Editing a minibinder against a bacterial helix-hairpin-helix protein

Target, a bacterial protein containing a class 1 helix-hairpin-helix DNA-binding motif: MPIHNANIAAVFDKIADLLEIEGANPFRVRAYRNAARTIQVLGPSLTTLLDKGQDLTRIPGIGRDLAAKIKEIIDTGQCGALEELHRRVPTALAALLKIPGLGPKRVRALYKDLGINTVAQLRRAVRDGRIRDLPGFGEKTERHILEALEAHAAGSDEAMC

Starting binder, 70 residues: DEDEDEYEYEDEDEDDEDLLLIDLAFYLYLKKNREEILRFLDEEDVDLFLGLLAFYELLMEKLEEEEEEQ

Modelled complex:
């Protein structure tokens, strides 16, 4: 299957999300975020650059390790670093990222401070008004999350992406 | 209720300039503490760290070019 720059950028963004949820060093998170942005706006295809034998480390923010990951994704369609992160970050916790208003920083706060790592636990905490007391959550944010969770429940099992 | 435009992260429409200001402070921290940070990094993290610094240095060059065009 052809691998587009957007696919590679999405892999790097997902790595950054999971790293942030697990509390990795902030420079690691920023490195993957910035690399994903660079790849997303890159004019030439990374596949084409590799086919021409170009040194990917000439791309700003792409060192030897990230260049190797780009090549791995192009050659195999997979990224071992992402697979390893999926093993460390529970699937139910990562699924909270799909909820509007919840980025990785907020998901980590929910887990770290309240022990929330499932949608059901989040729903109970929101109904109980417990998340508005966390740093980075205000009443406006809690209300948006509650509305998103109630719309999801009203839609039964038709999960919308 | 309060309608607040305060510092809740990730709730904002992010302009490139807002991201650059946040990243500038972070870049200056990384640059100032470079040697200390490098002592604690393994091989993979050293490579990521140096790449990130190079990215920020290019970004700062572009910002200086825009200011000089007045």
């Amino acid at each position: 299957m052809p691998i587009h720059n957007a696919n590679i950028a999405a892999v790097f963004d997902k790595i950054a999300d999971l790293l942030e949820i697990e509390g990795a060093n902030p420079f690691r998170v920023r490195a993957y975020r910035n690399a994903a942005r660079t790849i997303q706006v890159l004019g030439p295809s990374l596949t084409t650059l590799l086919d021409k034998g170009q040194d990917l480390t000439r791309i700003p923010g792409i060192g030897r390790d990230l260049a190797a990951k780009i090549k791995e994704i192009i050659d195999t369609g997979q990224c071992g670093a992402l697979e390893e992160l999926h093993r460390r970050v529970p699937t139910a916790l990562a699924a909270l990222l799909k909820i509007p208003g919840l980025g990785p920083k907020r998901v980590r706060a929910l887990y770290k401070d309240l022990g929330i790592n499932t949608v059901a636990q989040l729903r109970r905490a929101v109904r109980d008004g417990r998340i508005r007391d966390l740093p980075g959550f205000g009443e406006k944010t809690e209300r948006h999350i509650l509305e998103a969770l109630e719309a999801h429940a009203a839609g039964s099992d038709e999960a919308m992406c | 209720d309060e309608d607040e435009d305060e510092y809740e992260y990730e709730d904002e429409d992010e302009d490139d300039e807002d991201l650059l200001l946040i990243d500038l402070a972070f870049y200056l921290y990384l640059k100032k503490n470079r040697e200390e940070i490098l002592r604690f990094l393994d091989e993979e993290d050293v490579d990521l760290f140096l790449g990130l610094l190079a990215f920020y240095e290019l970004l700062m060059e572009k910002l200086e070019e825009e200011e000089e065009e007045q």

The site combines a hydrophobic patch around target Phe27 and Ala31, a loop from Pro60 to Gly63, and charged neighbors including Arg28, Arg30 and Asp65. The binder meets it with two helices, preceded by an acidic leading loop. All structures and binding effects here are computed, not measured. Each variant is built on the baseline, the best design so far.

The first edit is Gly51Ala, in the binder's second helix, where glycine only grazes target Gly61. If it is made, binding is likely to be better. Alanine rests against Gly61, probably filling a small gap while steadying the helix. This becomes the baseline.

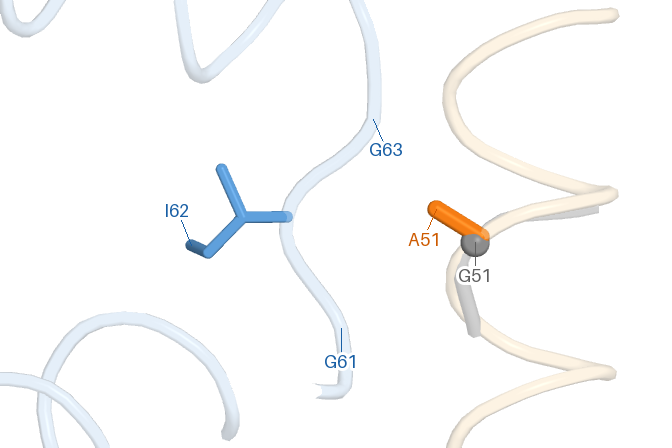
Gly51Ala beside target Gly61, Ile62 and Gly63, with the old side chain gray, the new orange and target residues blue. Each close-up shows one of several predicted models, with close polar atoms joined by dashes; only those that persist from model to model count as bonds in the text.

Glu4Asp/Ala51Met changes a loop residue without steady contacts and the alanine against target Gly61. Judged against the baseline, its predicted hold is looser. No reliable placement emerges. Methionine may be too large to sit against that backbone, though Asp4 could contribute.

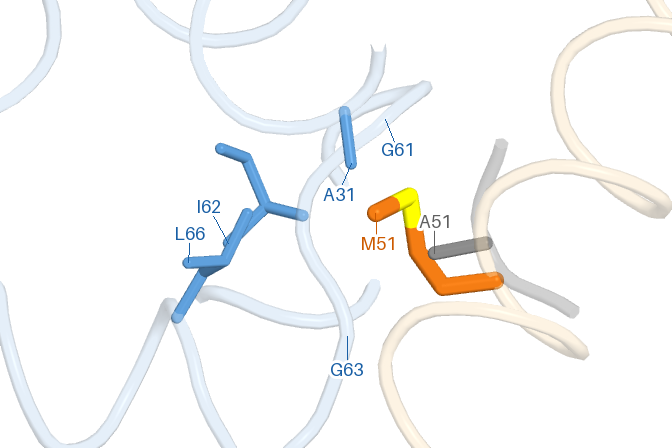
Ala51Met near target Ala31, Gly61 and Leu66.

Asp3Gly/Phe55Glu replaces an unengaged loop residue and a second-helix ring lying on target Asn34, Pro60 and Gly61. Predicted association is about unchanged, so the baseline stays. Glu55 keeps the loop contacts and hydrogen-bonds to Asn34, while Gly3 makes a backbone bond to target His144. The binder shifts and its Tyr56 loses a bond to Asn34, so gains and losses may cancel.

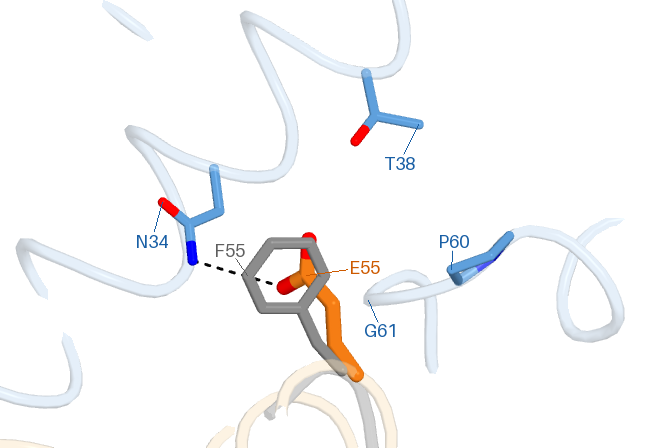
Phe55Glu with target Asn34, Pro60 and Gly61.

Asp23Tyr/Leu52Val/Phe55Tyr alters that ring again, along with a first-helix salt bridge to target Arg30 and a leucine covering target Phe27, Arg30 and Ala31. This variant is predicted to be a far worse binder. It cannot be placed with confidence. Losing the charge pair or shortening the leucine could each hurt, but the edits cannot be separated.

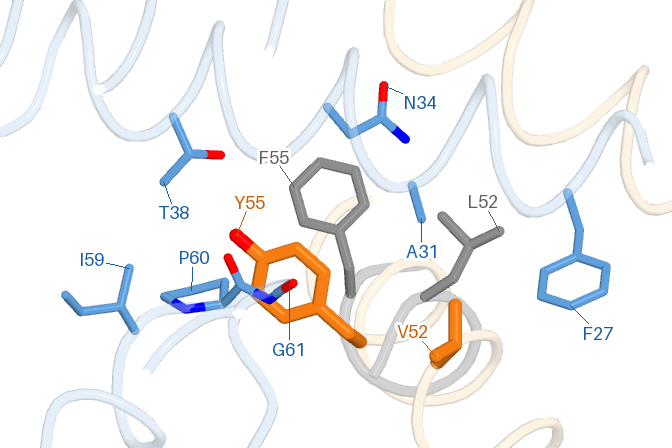
Leu52Val/Phe55Tyr laid onto the earlier design's pose, near target Phe27, Ala31, Asn34 and Pro60.

In Glu6Lys/Asp47Ala, the loop glutamate has no steady partner, while the second-helix aspartate lies against target Gly63 and Arg64 and hydrogen-bonds to the backbone of Arg64 and Asp65. The complex is likely looser than the baseline's. Its geometry is uncertain. Alanine cannot accept those bonds, which makes it the likelier cause.

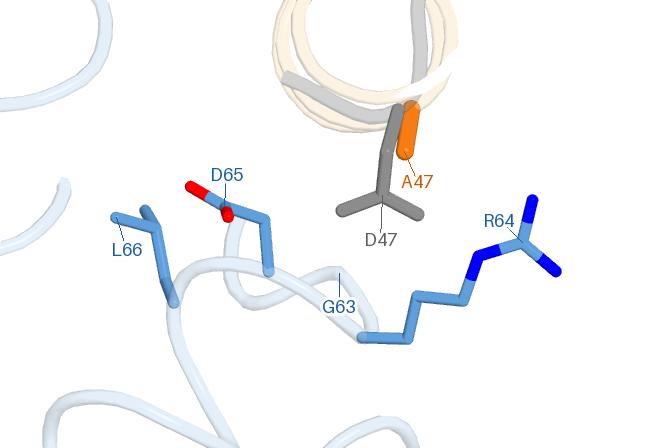
Asp47Ala beside target Gly63, Arg64 and Asp65.

Glu10Pro/Leu30Met changes a loop residue now without steady contacts and a first-helix leucine on target Phe27. With both in place, predicted binding rises. Pro10 stays unengaged and Met30 keeps the ring contact. As the binder shifts, its Tyr29 and Ile37 reach Phe27 while Leu41, Asp45 and Leu52 leave it, and Glu44 pairs with target Arg28. This repacking may explain the gain, and both edits are kept.

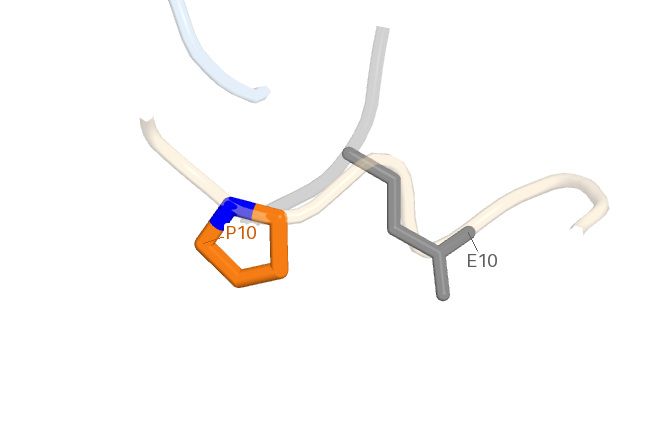
Glu10Pro, with no target residue close enough to draw.

Tyr9Trp/Asp13Glu changes two loop residues, neither in steady contact. If these edits are made, binding is likely to be comparable. The binder shifts and Trp9 leans on target Arg106, apparently to little benefit, while Glu13 stays free. Neither is kept.

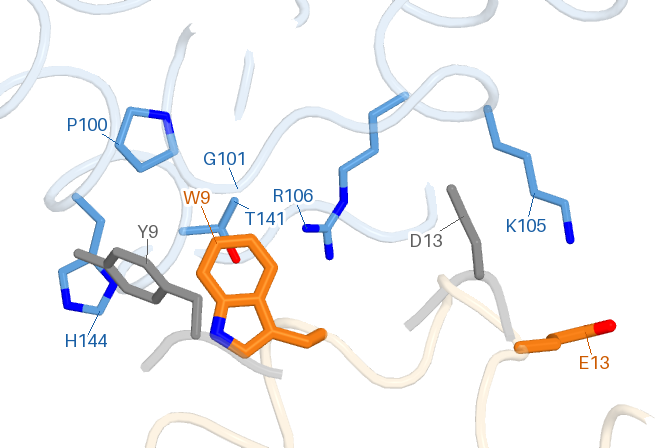
Tyr9Trp/Asp13Glu near target Lys105 and Arg106, with the old binder laid onto the new pose.

Asp23Glu/Asp45Asn edits an acid in each helix. Asp23 pairs with target Arg30 and Arg37, while Asp45 pairs with target Arg28 and hydrogen-bonds to Asn25. Against the baseline, the modelled hold is far looser. No dependable arrangement is found. One edit lengthens an acid and the other removes a charge, so reach, charge or both may matter.

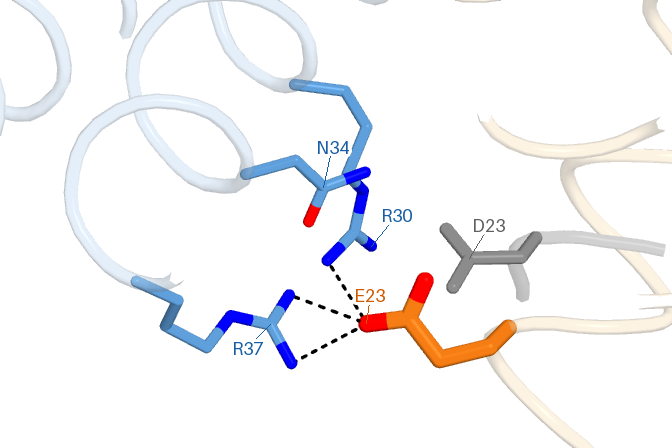
Asp23Glu facing target Arg30, Asn34 and Arg37.

In Asp5Leu/Tyr7Phe, both in the leading loop, the aspartate has no steady partner and the tyrosine brushes target His144. The pair strengthens the predicted association and is carried forward. Leu5 finds no steady contact, Phe7 skims target Pro26 and Lys105, and a shift costs binder Tyr56 its bond to target Asn34. These contacts do not explain the gain.

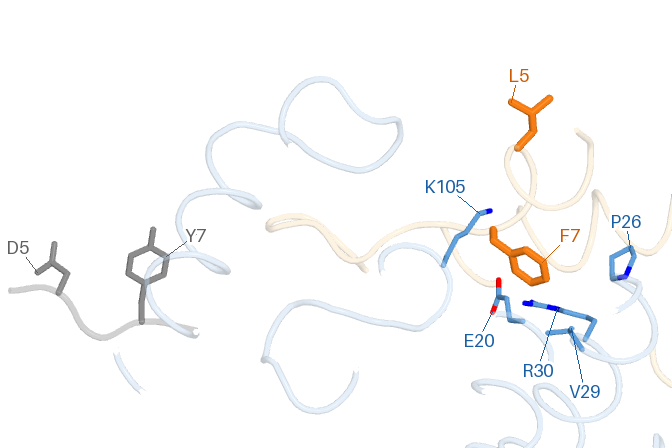
Asp5Leu/Tyr7Phe near target Pro26, Arg30 and Lys105, with the old binder laid onto the new pose.

Tyr9Gly/Leu19Arg/Asp42Ser replaces a loop tyrosine now resting on target Lys105, a first-helix leucine grazing target Arg30 and Arg37, and a free loop aspartate. The variant is predicted to be a better binder, and becomes the baseline. Gly9 hardly reaches Lys105, Ser42 stays free, and Arg19 lies against Arg37 despite their like charges. Arginines can stack, but no single edit can be credited.

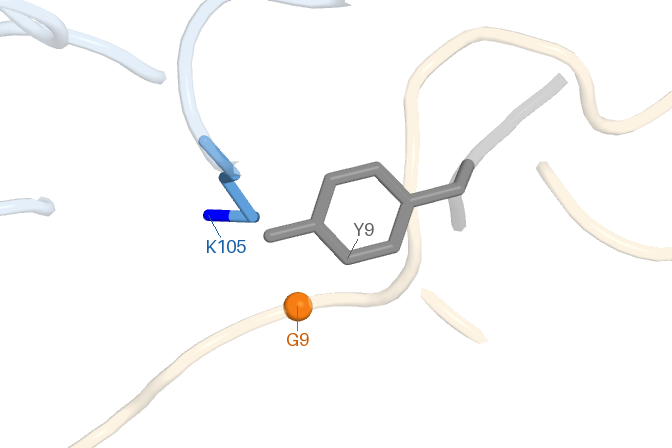
Tyr9Gly near target Lys105, with the old binder laid onto the new pose.

Leu5Met/Glu44Trp changes a loop leucine that now touches target Pro26 and Phe27, and a second-helix glutamate that bridges target Arg28 and Lys69 while lying against Asp65. The complex is likely far looser. The binder has no convincing position. Trading two salt bridges for a bulky ring seems the larger disruption, though Met5 is not cleared.

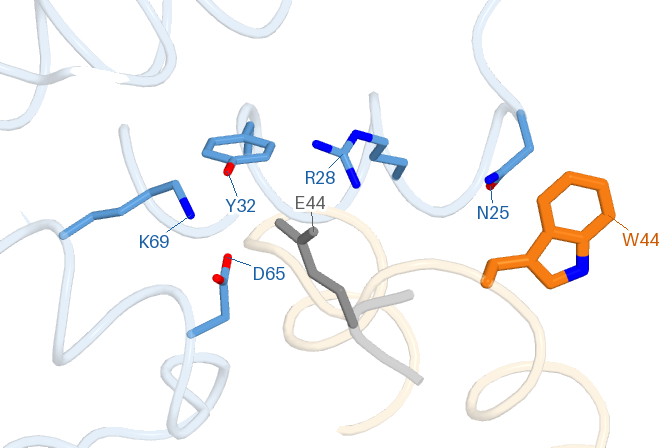
Glu44Trp laid onto the earlier design's pose, near target Arg28, Asp65 and Lys69.

Phe55His/Glu65Arg edits the ring on target Asn34 and Pro60, plus a second-helix glutamate without steady contacts. With these in place, computed binding rises, and both are kept. His55 hydrogen-bonds to Asn34 and covers Pro60 and Gly61, while binder Arg65 stays unengaged. A compact polar ring may suit this spot, although the charge reversal could also help.

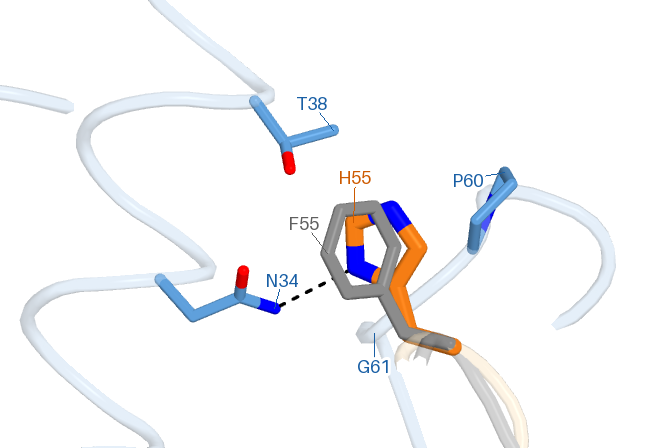
Phe55His with target Asn34, Pro60 and Gly61.

Glu6Thr/His55Leu replaces a free loop residue and that hydrogen-bonding histidine. If this is done, binding is likely to be far poorer. Leu55 has no steady contact, and Thr6 just brushes target Arg106. The binder moves, and its Ile22 and Tyr56 both lose target Arg30, suggesting that histidine helps set its position.

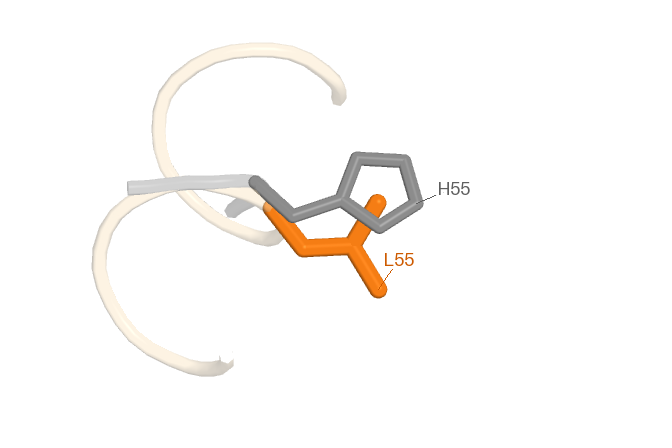
His55Leu, with the old binder laid onto the new pose and no target residue close enough to draw.

His55Leu/Lys62Gln pairs the same substitution with an edit to a second-helix lysine lacking steady contacts. Its predicted hold is looser than the baseline's. Gln62 stays free, and Leu55 touches target Asn34, Pro60 and Gly61 without the hydrogen bond. Binder Tyr56 bonds to Asn34 instead, but it and Ile22 again lose target Arg30. Two losses sharing Leu55 point toward histidine's value, without isolating it.

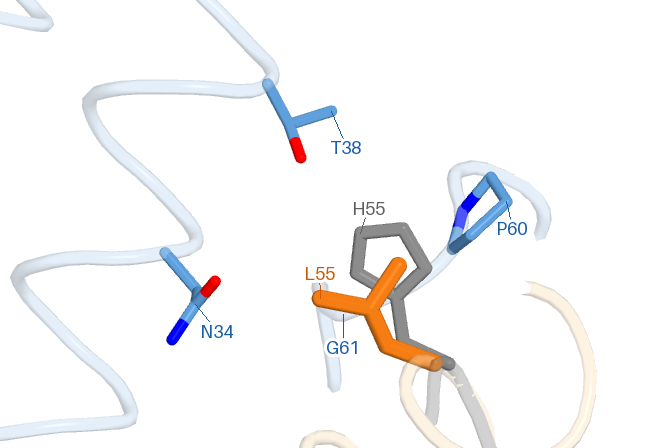
His55Leu with target Asn34, Pro60 and Gly61.

Glu8Asp shortens a loop acid that skims target Lys105. Relative to the baseline, it leaves the predicted association about the same and is not kept. Asp8 hydrogen-bonds to target Thr141, but an exposed bond from a flexible loop probably adds little.

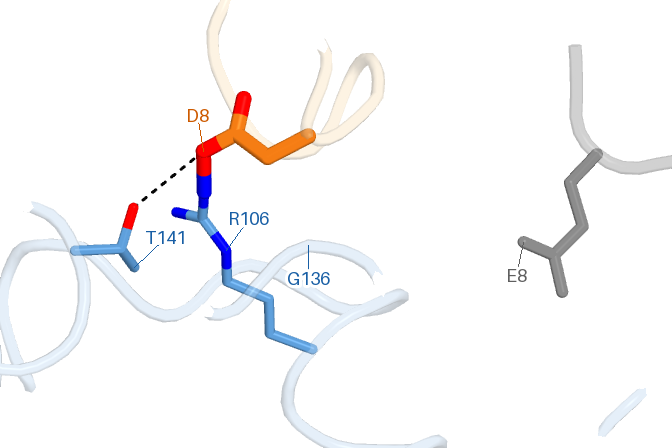
Glu8Asp near target Arg106 and Thr141, with the old binder laid onto the new pose.

Glu14Met/Asp47Val/Tyr56Gln changes a loop residue grazing target Arg30, the aspartate bonded to the backbone of target Arg64 and Asp65, and a second-helix tyrosine bonded to Arg30. This is predicted to be a far worse binder. Val47 touches Arg64 and Asp65 without those bonds, Gln56 bonds to target Asn34, and Met14 brushes target Lys105. The binder shifts, and its Arg19, Ile22 and Glu44 lose packing contacts. As with Ala47, the missing backbone bonds are a plausible cause, though not an isolated one.

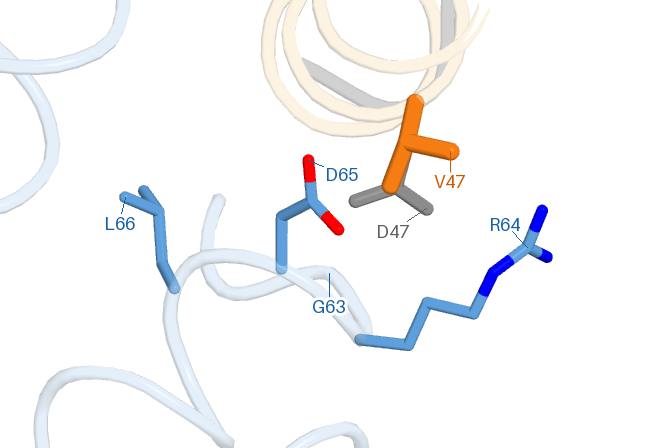
Asp47Val beside target Gly63, Arg64 and Asp65.

The best design carries Asp5Leu/Tyr7Phe/Tyr9Gly/Glu10Pro/Leu19Arg/Leu30Met/Asp42Ser/Gly51Ala/Phe55His/Glu65Arg. It is predicted to bind far better than the start, with a confidently modelled interface.

Final sequence: DEDELEFEGPDEDEDDEDRLLIDLAFYLYMKKNREEILRFLSEEDVDLFLALLAHYELLMEKLEREEEEQ

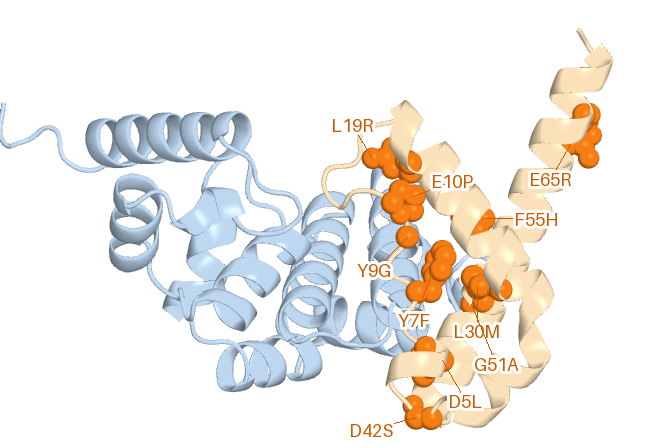
The whole final complex, with the target pale blue, the binder pale orange and side chains that differ from the start as orange spheres.

The predictions favor a hydrophobic center, with binder Phe26, Tyr29, Met30, Ile37 and Phe49 around target Phe27, and Leu48 and Leu52 over target Ala31. Acids surround it: binder Asp23 pairs with target Arg30, Glu44 with Arg28 and Lys69, and Asp45 with Arg28, while Asp47 bonds to the backbone of Arg64 and Asp65. Beside the target's Pro60 and Gly61, the favored choices are a small alanine at binder position 51, the only gain traced to one edit, and histidine at 55, which also bonds to target Asn34.

The predictions argue against replacing those four acids, even conservatively, and against methionine at 51 or leucine at 55, though each was tried alongside other edits. New contacts from the leading loop to target Arg106, Thr141 or His144 bring no clear predicted benefit.